# Side-chain swaps in a minibinder against ribonuclease VapC22

A loop proline, with an aspartate and an arginine close by, marked the binding site on ribonuclease VapC22. The helix after that loop added aliphatic side chains and glutamates.

Target sequence: MNLLLDTHALIWWVEDSPRLPVLAVEAIENADGRVAFSAASIWEIATKLRIGKLKMRRGLGDAVSDLSGRARLEPLAISVEHGRLAGELEGPHTDPFDRMLIAQAQLEGFAVVTSEPIFRHYRVPVVW

Starting minibinder, 79 residues: QSLAELFAELYRKLSPEQQRVIDELYERYAGHPDPEYFLSALALASLRMIRGRMTPEEARERVREDERELEREERRRRR

Co-folded model of the target and the binder:
Amino acid sequence: MNLLLDTHALIWWVEDSPRLPVLAVEAIENADGRVAFSAASIWEIATKLRIGKLKMRRGLGDAVSDLSGRARLEPLAISVEHGRLAGELEGPHTDPFDRMLIAQAQLEGFAVVTSEPIFRHYRVPVVW
Amino acid sequence: QSLAELFAELYRKLSPEQQRVIDELYERYAGHPDPEYFLSALALASLRMIRGRMTPEEARERVREDERELEREERRRRR
């Protein structure tokens, strides 16, 4: 199964936080496919750190560069098609970062590591 | 399945020595205002011990570090 971490799952993974539930940690550590994080999550984190809506234990650069400490997470770029689908998604959900993760998961065939129910609404499998 | 139910399943798979460490930690954090944080930490430590990835002493130290990290988070939020 291919896994895409949502933004909070990514933060808690790099911080090795108990806020990431044991089933999510197990899924990431034992994945037999791709384990990825989105450029959209990096954008969200950087934005929220700048405006004071997020606090992190580590600096963002240090957290992202620590790919050798645990599982190797693959960075996932945003494509033109990801952008198109994220904008075209039906329904009233307005969070642009969630919309991008939904689009990427649908187009690239990911289950998303997330506590957010919205992903299931768009038929994206979730792990939590 | 709730976190408590999952933890109970994992706990039953531990050896007596492993269970003693988890019991100690559970009692230490009983009544803490954020019980889900510590229950999650104990469940993860239990799973790692079951899989041979963590010793009982490493589990004790890891959960104590998780406590210190929670305290740091709380201080950062107050600023």

All structures and binding effects here were computed, and none was measured. Each design was built on the best binder so far, called the reference, and swaps always refer to binder residues.

Design 1. The swaps p.Arg48Glu + p.Glu69Leu replaced the salt-bridge partners of target Asp16 and Arg57, respectively. Were the binder to take on both, the predicted result would be a large loss of binding. No reliable pose emerged. Repulsion between Glu48 and target Asp16 was a plausible cause, though neither swap was tested alone.

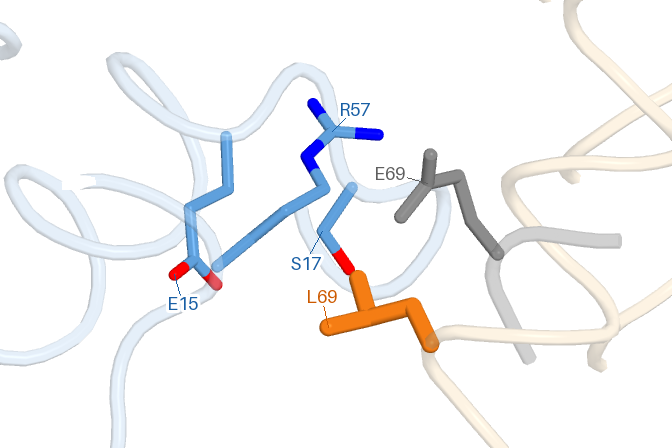
The p.Glu69Leu swap, old side chain gray and new orange, with target Glu15, Ser17 and Arg57 in blue. Dashes in these pictures mark polar contacts in a single prediction; only those that persist from model to model count as bonds in the text.

Design 2. In helix 1, p.Leu6Ala shortened a side chain that lay against target Val22 and Leu23. Scoring placed it above the reference, and it was carried forward. Ala6 kept only Leu23, while binder Gln1, Leu10 and Arg51 gained contacts with target Leu23, Val22 and Glu29, respectively. The smaller residue may have let its neighbors settle closer.

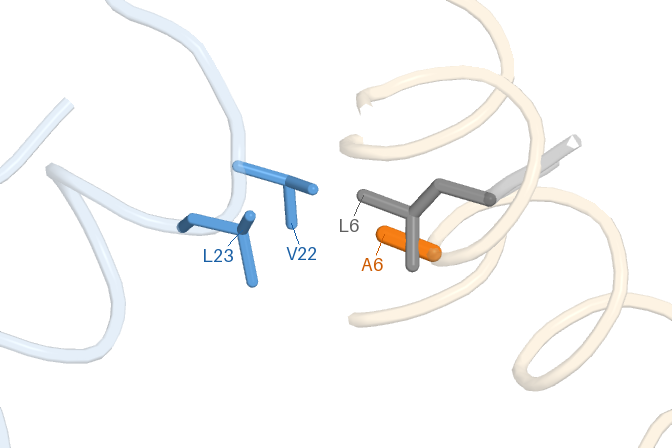
The p.Leu6Ala swap with target Val22 and Leu23.

Design 3. In helix 3, p.Leu44Arg put a charge where leucine had touched target Val22 and Val25. Bearing it, the binder was predicted to bind about as strongly, so the reference stood. Arg44 hydrogen-bonded to the target backbone at Asp16, Ser17 and Leu20 and paired with the Asp16 carboxylate. Leaving Val25 and approaching target Arg70 may have offset those gains.

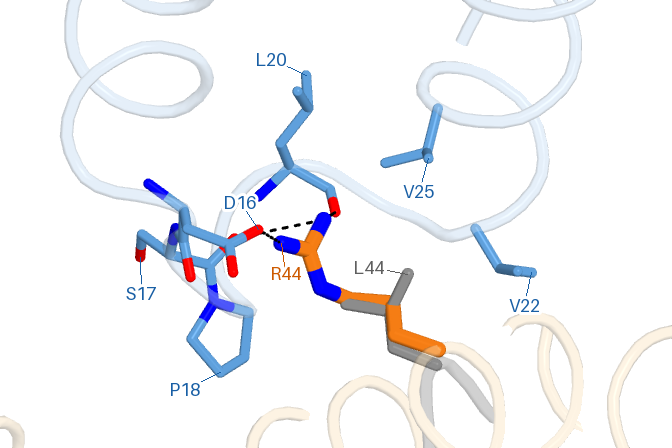
The p.Leu44Arg swap with target Asp16, Ser17, Pro18, Leu20, Val22 and Val25.

Design 4. In helix 4, p.Arg62Ile removed an arginine that held both the backbone and the carboxylate of target Asp16. The modelled result was a large loss of binding. The binder could not be placed with confidence, probably because isoleucine could supply neither polar interaction.

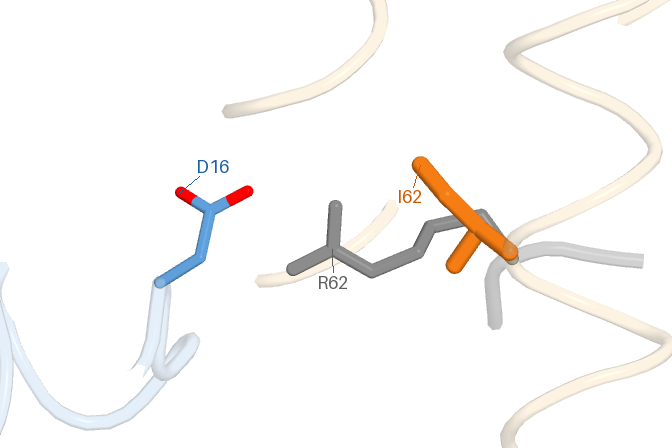
The p.Arg62Ile swap with target Asp16.

Design 5. The pair p.Asp34Gln + p.Tyr37Asp changed a loop aspartate bridged to target Arg19 and a helix 3 tyrosine resting on Pro18 and Arg19. Scoring put it far below the reference. Neither new residue held a steady contact, and binder Gln1 and Ala6 left target Leu23. Losing the ring, the salt bridge or both could have been responsible.

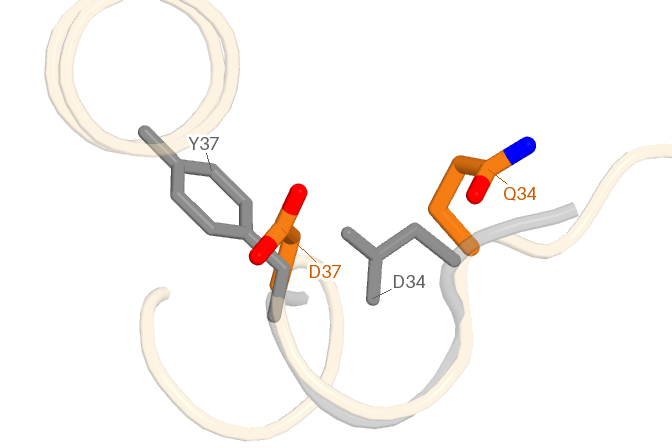
The p.Asp34Gln + p.Tyr37Asp swaps, with the old binder overlaid on the new pose and no target residue near enough to draw.

Design 6. In helix 3, p.Ala41Leu enlarged an alanine that sat against target Pro18. With leucine there, the binder was expected to bind far less strongly. The pose shifted, and both Leu41 and binder Tyr37 lost hold of Pro18, suggesting too little room for the larger side chain.

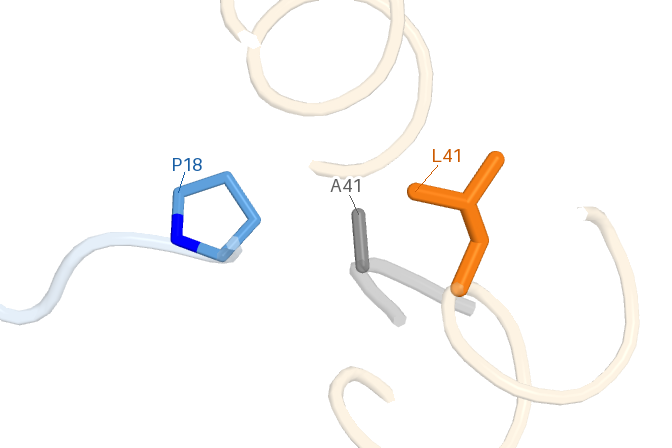
The p.Ala41Leu swap with target Pro18.

Design 7. In helix 1, p.Glu9Arg reversed the charge of a residue with no lasting target contact. The predicted result was improved binding, and this became the reference. Arg9 formed a salt bridge with target Glu26, while binder Leu44 reached target Pro18 and Arg51 hydrogen-bonded to target Asn30. A cation likely suited this acidic face of the target helix.

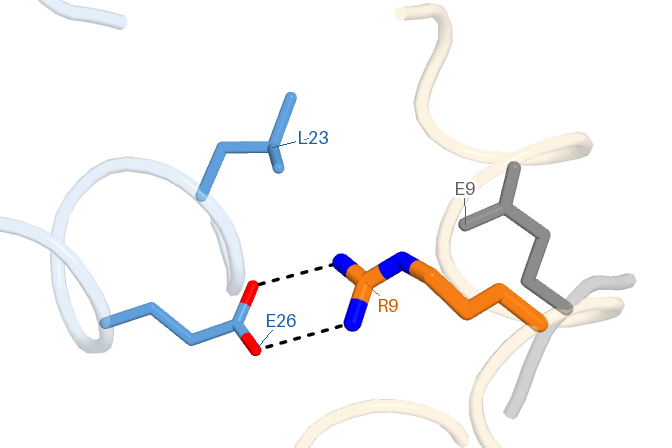
The p.Glu9Arg swap with target Leu23 and Glu26.

Design 8. In helix 3, p.Arg51Lys altered the partner of target Glu29 and Asn30. It scored about level with the reference and was not kept. Lysine retained the Glu29 salt bridge but not the Asn30 hydrogen bond, which therefore seemed dispensable.

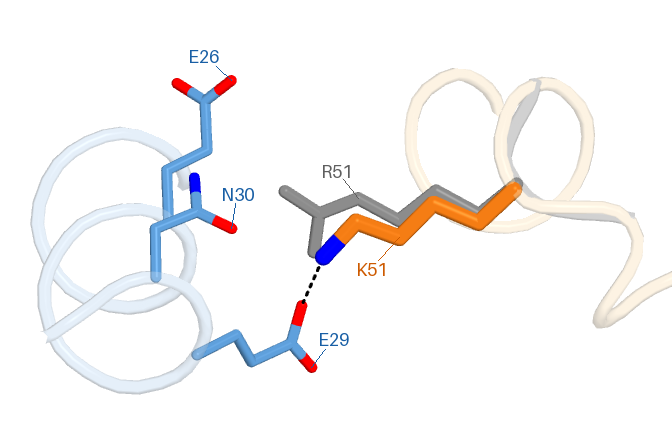
The p.Arg51Lys swap with target Glu26, Glu29 and Asn30.

Design 9. In helix 4, p.Glu69Phe replaced a glutamate lying along target Arg57. Carrying it, the binder was predicted to bind less strongly. Phe69 still touched Arg57, but binder Arg62 now sat near that same positive charge. The bulky ring may have encouraged this unfavorable arrangement.

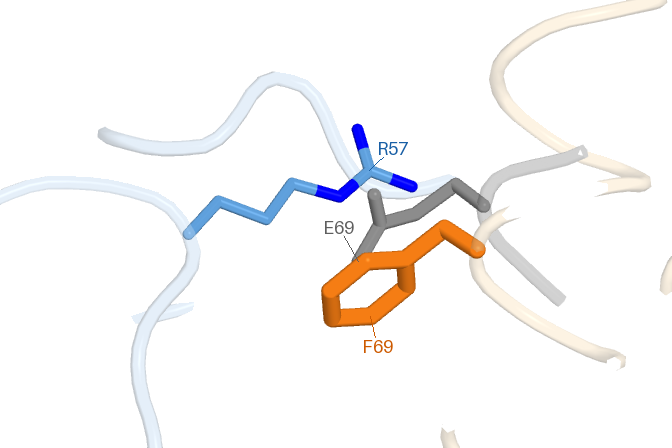
The p.Glu69Phe swap with target Arg57.

Design 10. The loop swap p.Arg53Gly removed a side chain paired with target Glu29. Were the binder to adopt it, computed binding would fall sharply. Gly53 made no stable contact, the pose moved, and binder Asp34 and Leu44 parted from target Arg19 and Pro18, respectively. Both the missing charge and glycine's flexibility could have contributed.

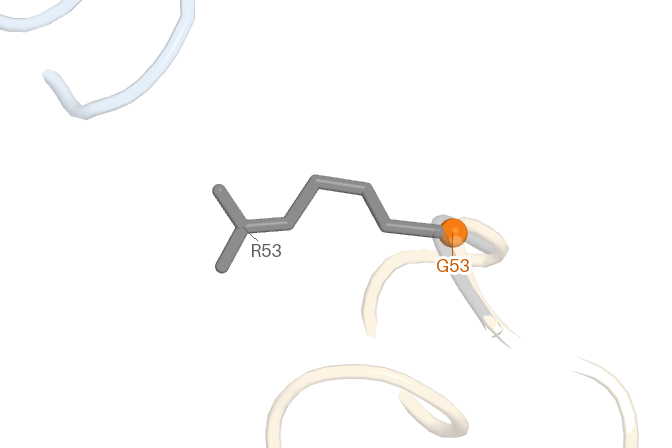
The p.Arg53Gly swap, with the old binder overlaid on the new pose and no target residue near enough to draw.

Design 11. The pair p.Ser40Asn + p.Asp66Trp, in helices 3 and 4, changed two residues touching target Pro18, the serine also bonding to its backbone. Scoring placed the pair above the reference, and both were carried forward. Asn40 hydrogen-bonded to the target backbone at Pro18, Leu20 and Val22 and leaned on Pro21. Trp66 covered Pro18 and bonded to the target Asp16 backbone. Satisfying more backbone groups probably helped, but the credit could not be divided.

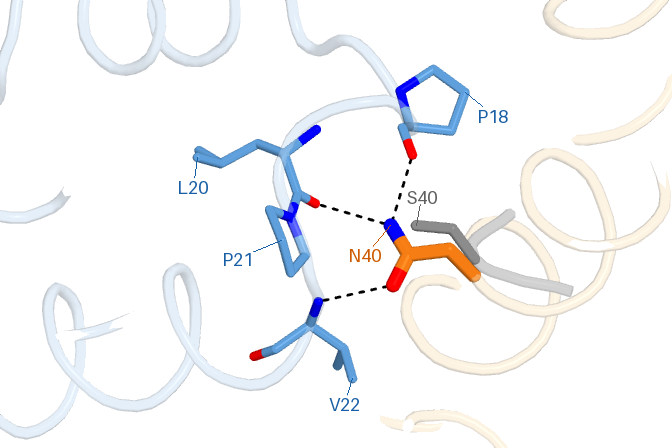
The p.Ser40Asn swap with target Pro18, Leu20, Pro21 and Val22.

Design 12. The swaps p.Lys13Arg + p.Ala30Arg, in helix 1 and a loop, involved residues without steady target contacts. Bearing both, the binder had essentially unchanged predicted affinity, and the reference stood. Neither arginine engaged the target, which likely explained the indifference.

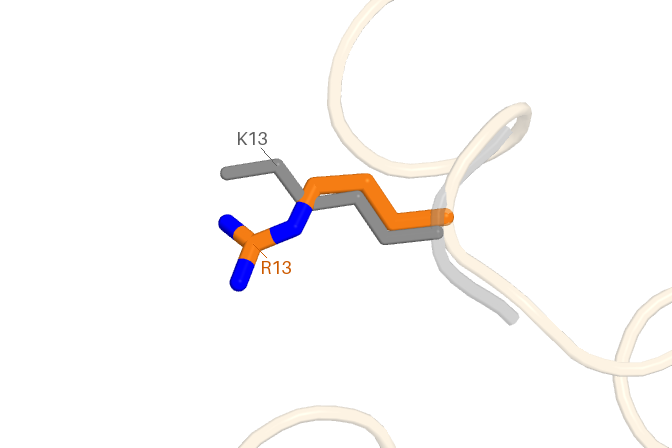
The p.Lys13Arg swap, with no target residue close enough to show.

Design 13. The swap p.Ala41Phe put a ring where alanine now only grazed target Pro18. The predicted result was a large loss of binding. Phe41 did rest against Pro18, and the contacts alone did not explain the drop. Together with the leucine result, it suggested crowding.

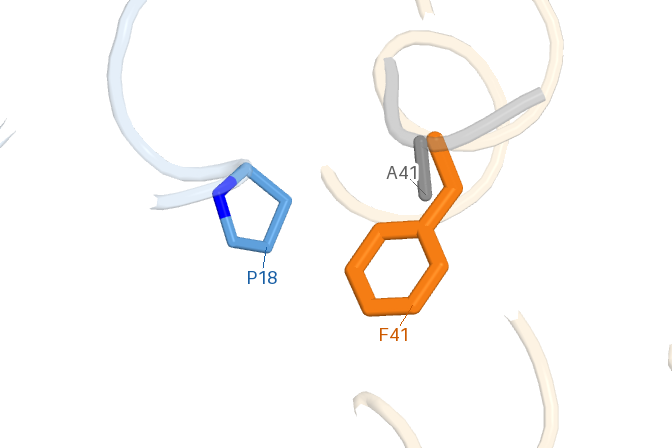
The p.Ala41Phe swap with target Pro18.

Design 14. In helix 4, p.Glu73Ala removed a salt-bridge partner of target Arg19. Scoring left it roughly even with the reference, which was retained. Ala73 had no steady contact, so the bridge apparently contributed little.

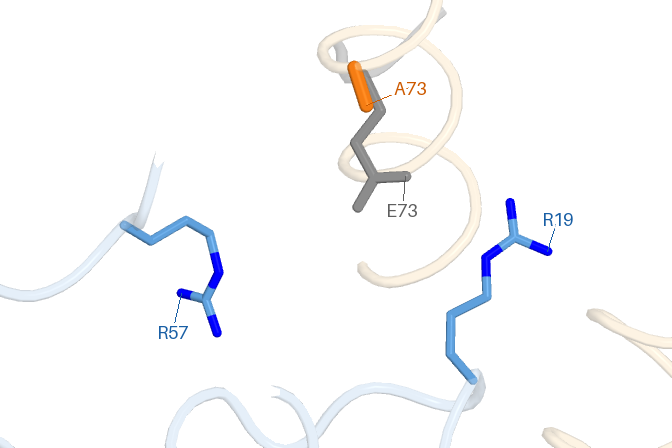
The p.Glu73Ala swap with target Arg19 and Arg57.

Design 15. The pair p.Leu3Phe + p.Leu44Phe enlarged a helix 1 leucine that skimmed target Val22 and a helix 3 leucine nestled among Pro18, Val22 and Val25. With both, the binder was modelled to bind far less strongly. Phe3 met Val22, Phe44 traded Pro18 and Val22 for target Asp16, and binder Asn40 left target Pro21. Poor fit at position 44 seemed plausible, but was not isolated.

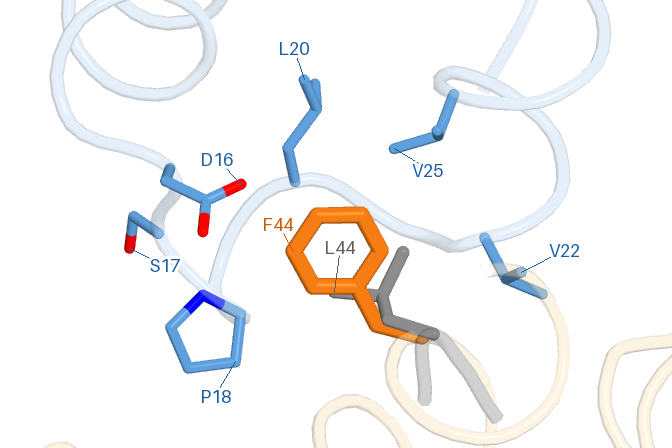
The p.Leu44Phe swap with target Asp16, Ser17, Pro18, Leu20, Val22 and Val25.

Design 16. The swap p.Glu69Ile replaced a glutamate then salt-bridged to target Arg57. Were the binder to take it on, predicted binding would hardly change, so it was not kept. Ile69 lay against Arg57, and nonpolar contact perhaps compensated for the lost charge pair.

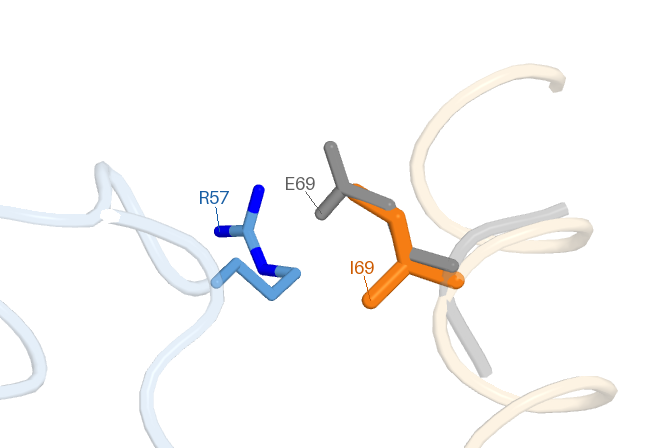
The p.Glu69Ile swap with target Arg57.

Design 17. In helix 4, p.Leu70Phe enlarged a residue that only brushed target Arg19. Scoring placed it about level with the reference, which stayed. Phe70 was equally marginal, probably too peripheral to matter.

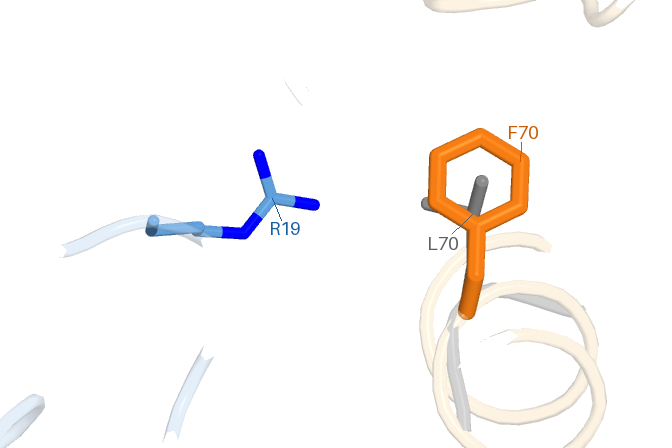
The p.Leu70Phe swap with target Arg19.

The best binder was design 11, carrying p.Leu6Ala + p.Glu9Arg + p.Ser40Asn + p.Asp66Trp. It ranked far above the start, with a confidently predicted interface.

Final sequence: QSLAEAFARLYRKLSPEQQRVIDELYERYAGHPDPEYFLNALALASLRMIRGRMTPEEARERVREWERELEREERRRRR

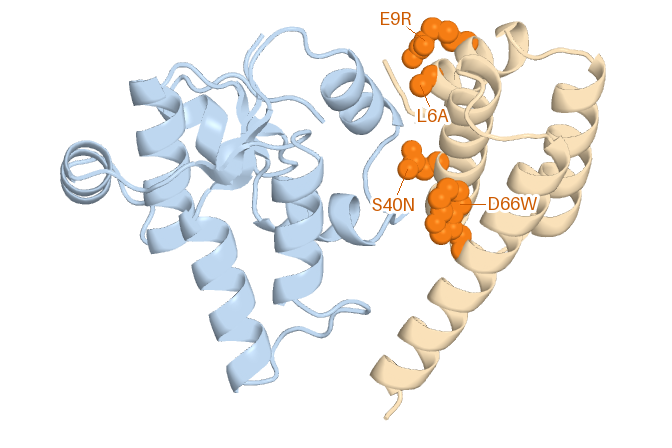
The final complex, target pale blue and binder pale orange, with side chains that differ from the start as orange spheres.

The predictions favored a close fit around target Pro18, Val22 and Val25, supplied by binder Tyr37, Leu44 and Leu47, with small alanines at positions 6 and 41. They also favored Asn40 and Trp66, tested together, which combined packing with hydrogen bonds to the target backbone.

The preferred binder met the target's acids with cations: Arg48 and Arg62 at Asp16, Arg9 at Glu26, and Arg53 plus arginine or lysine at position 51 at Glu29. The salt bridges of binder Glu69 and Glu73 each appeared expendable. The models disfavored bulk at binder position 41, phenylalanine at 69, and loss of Arg53 or Arg62. They also rejected, though only within paired swaps, acids at 37 or 48 and phenylalanines at 3 and 44.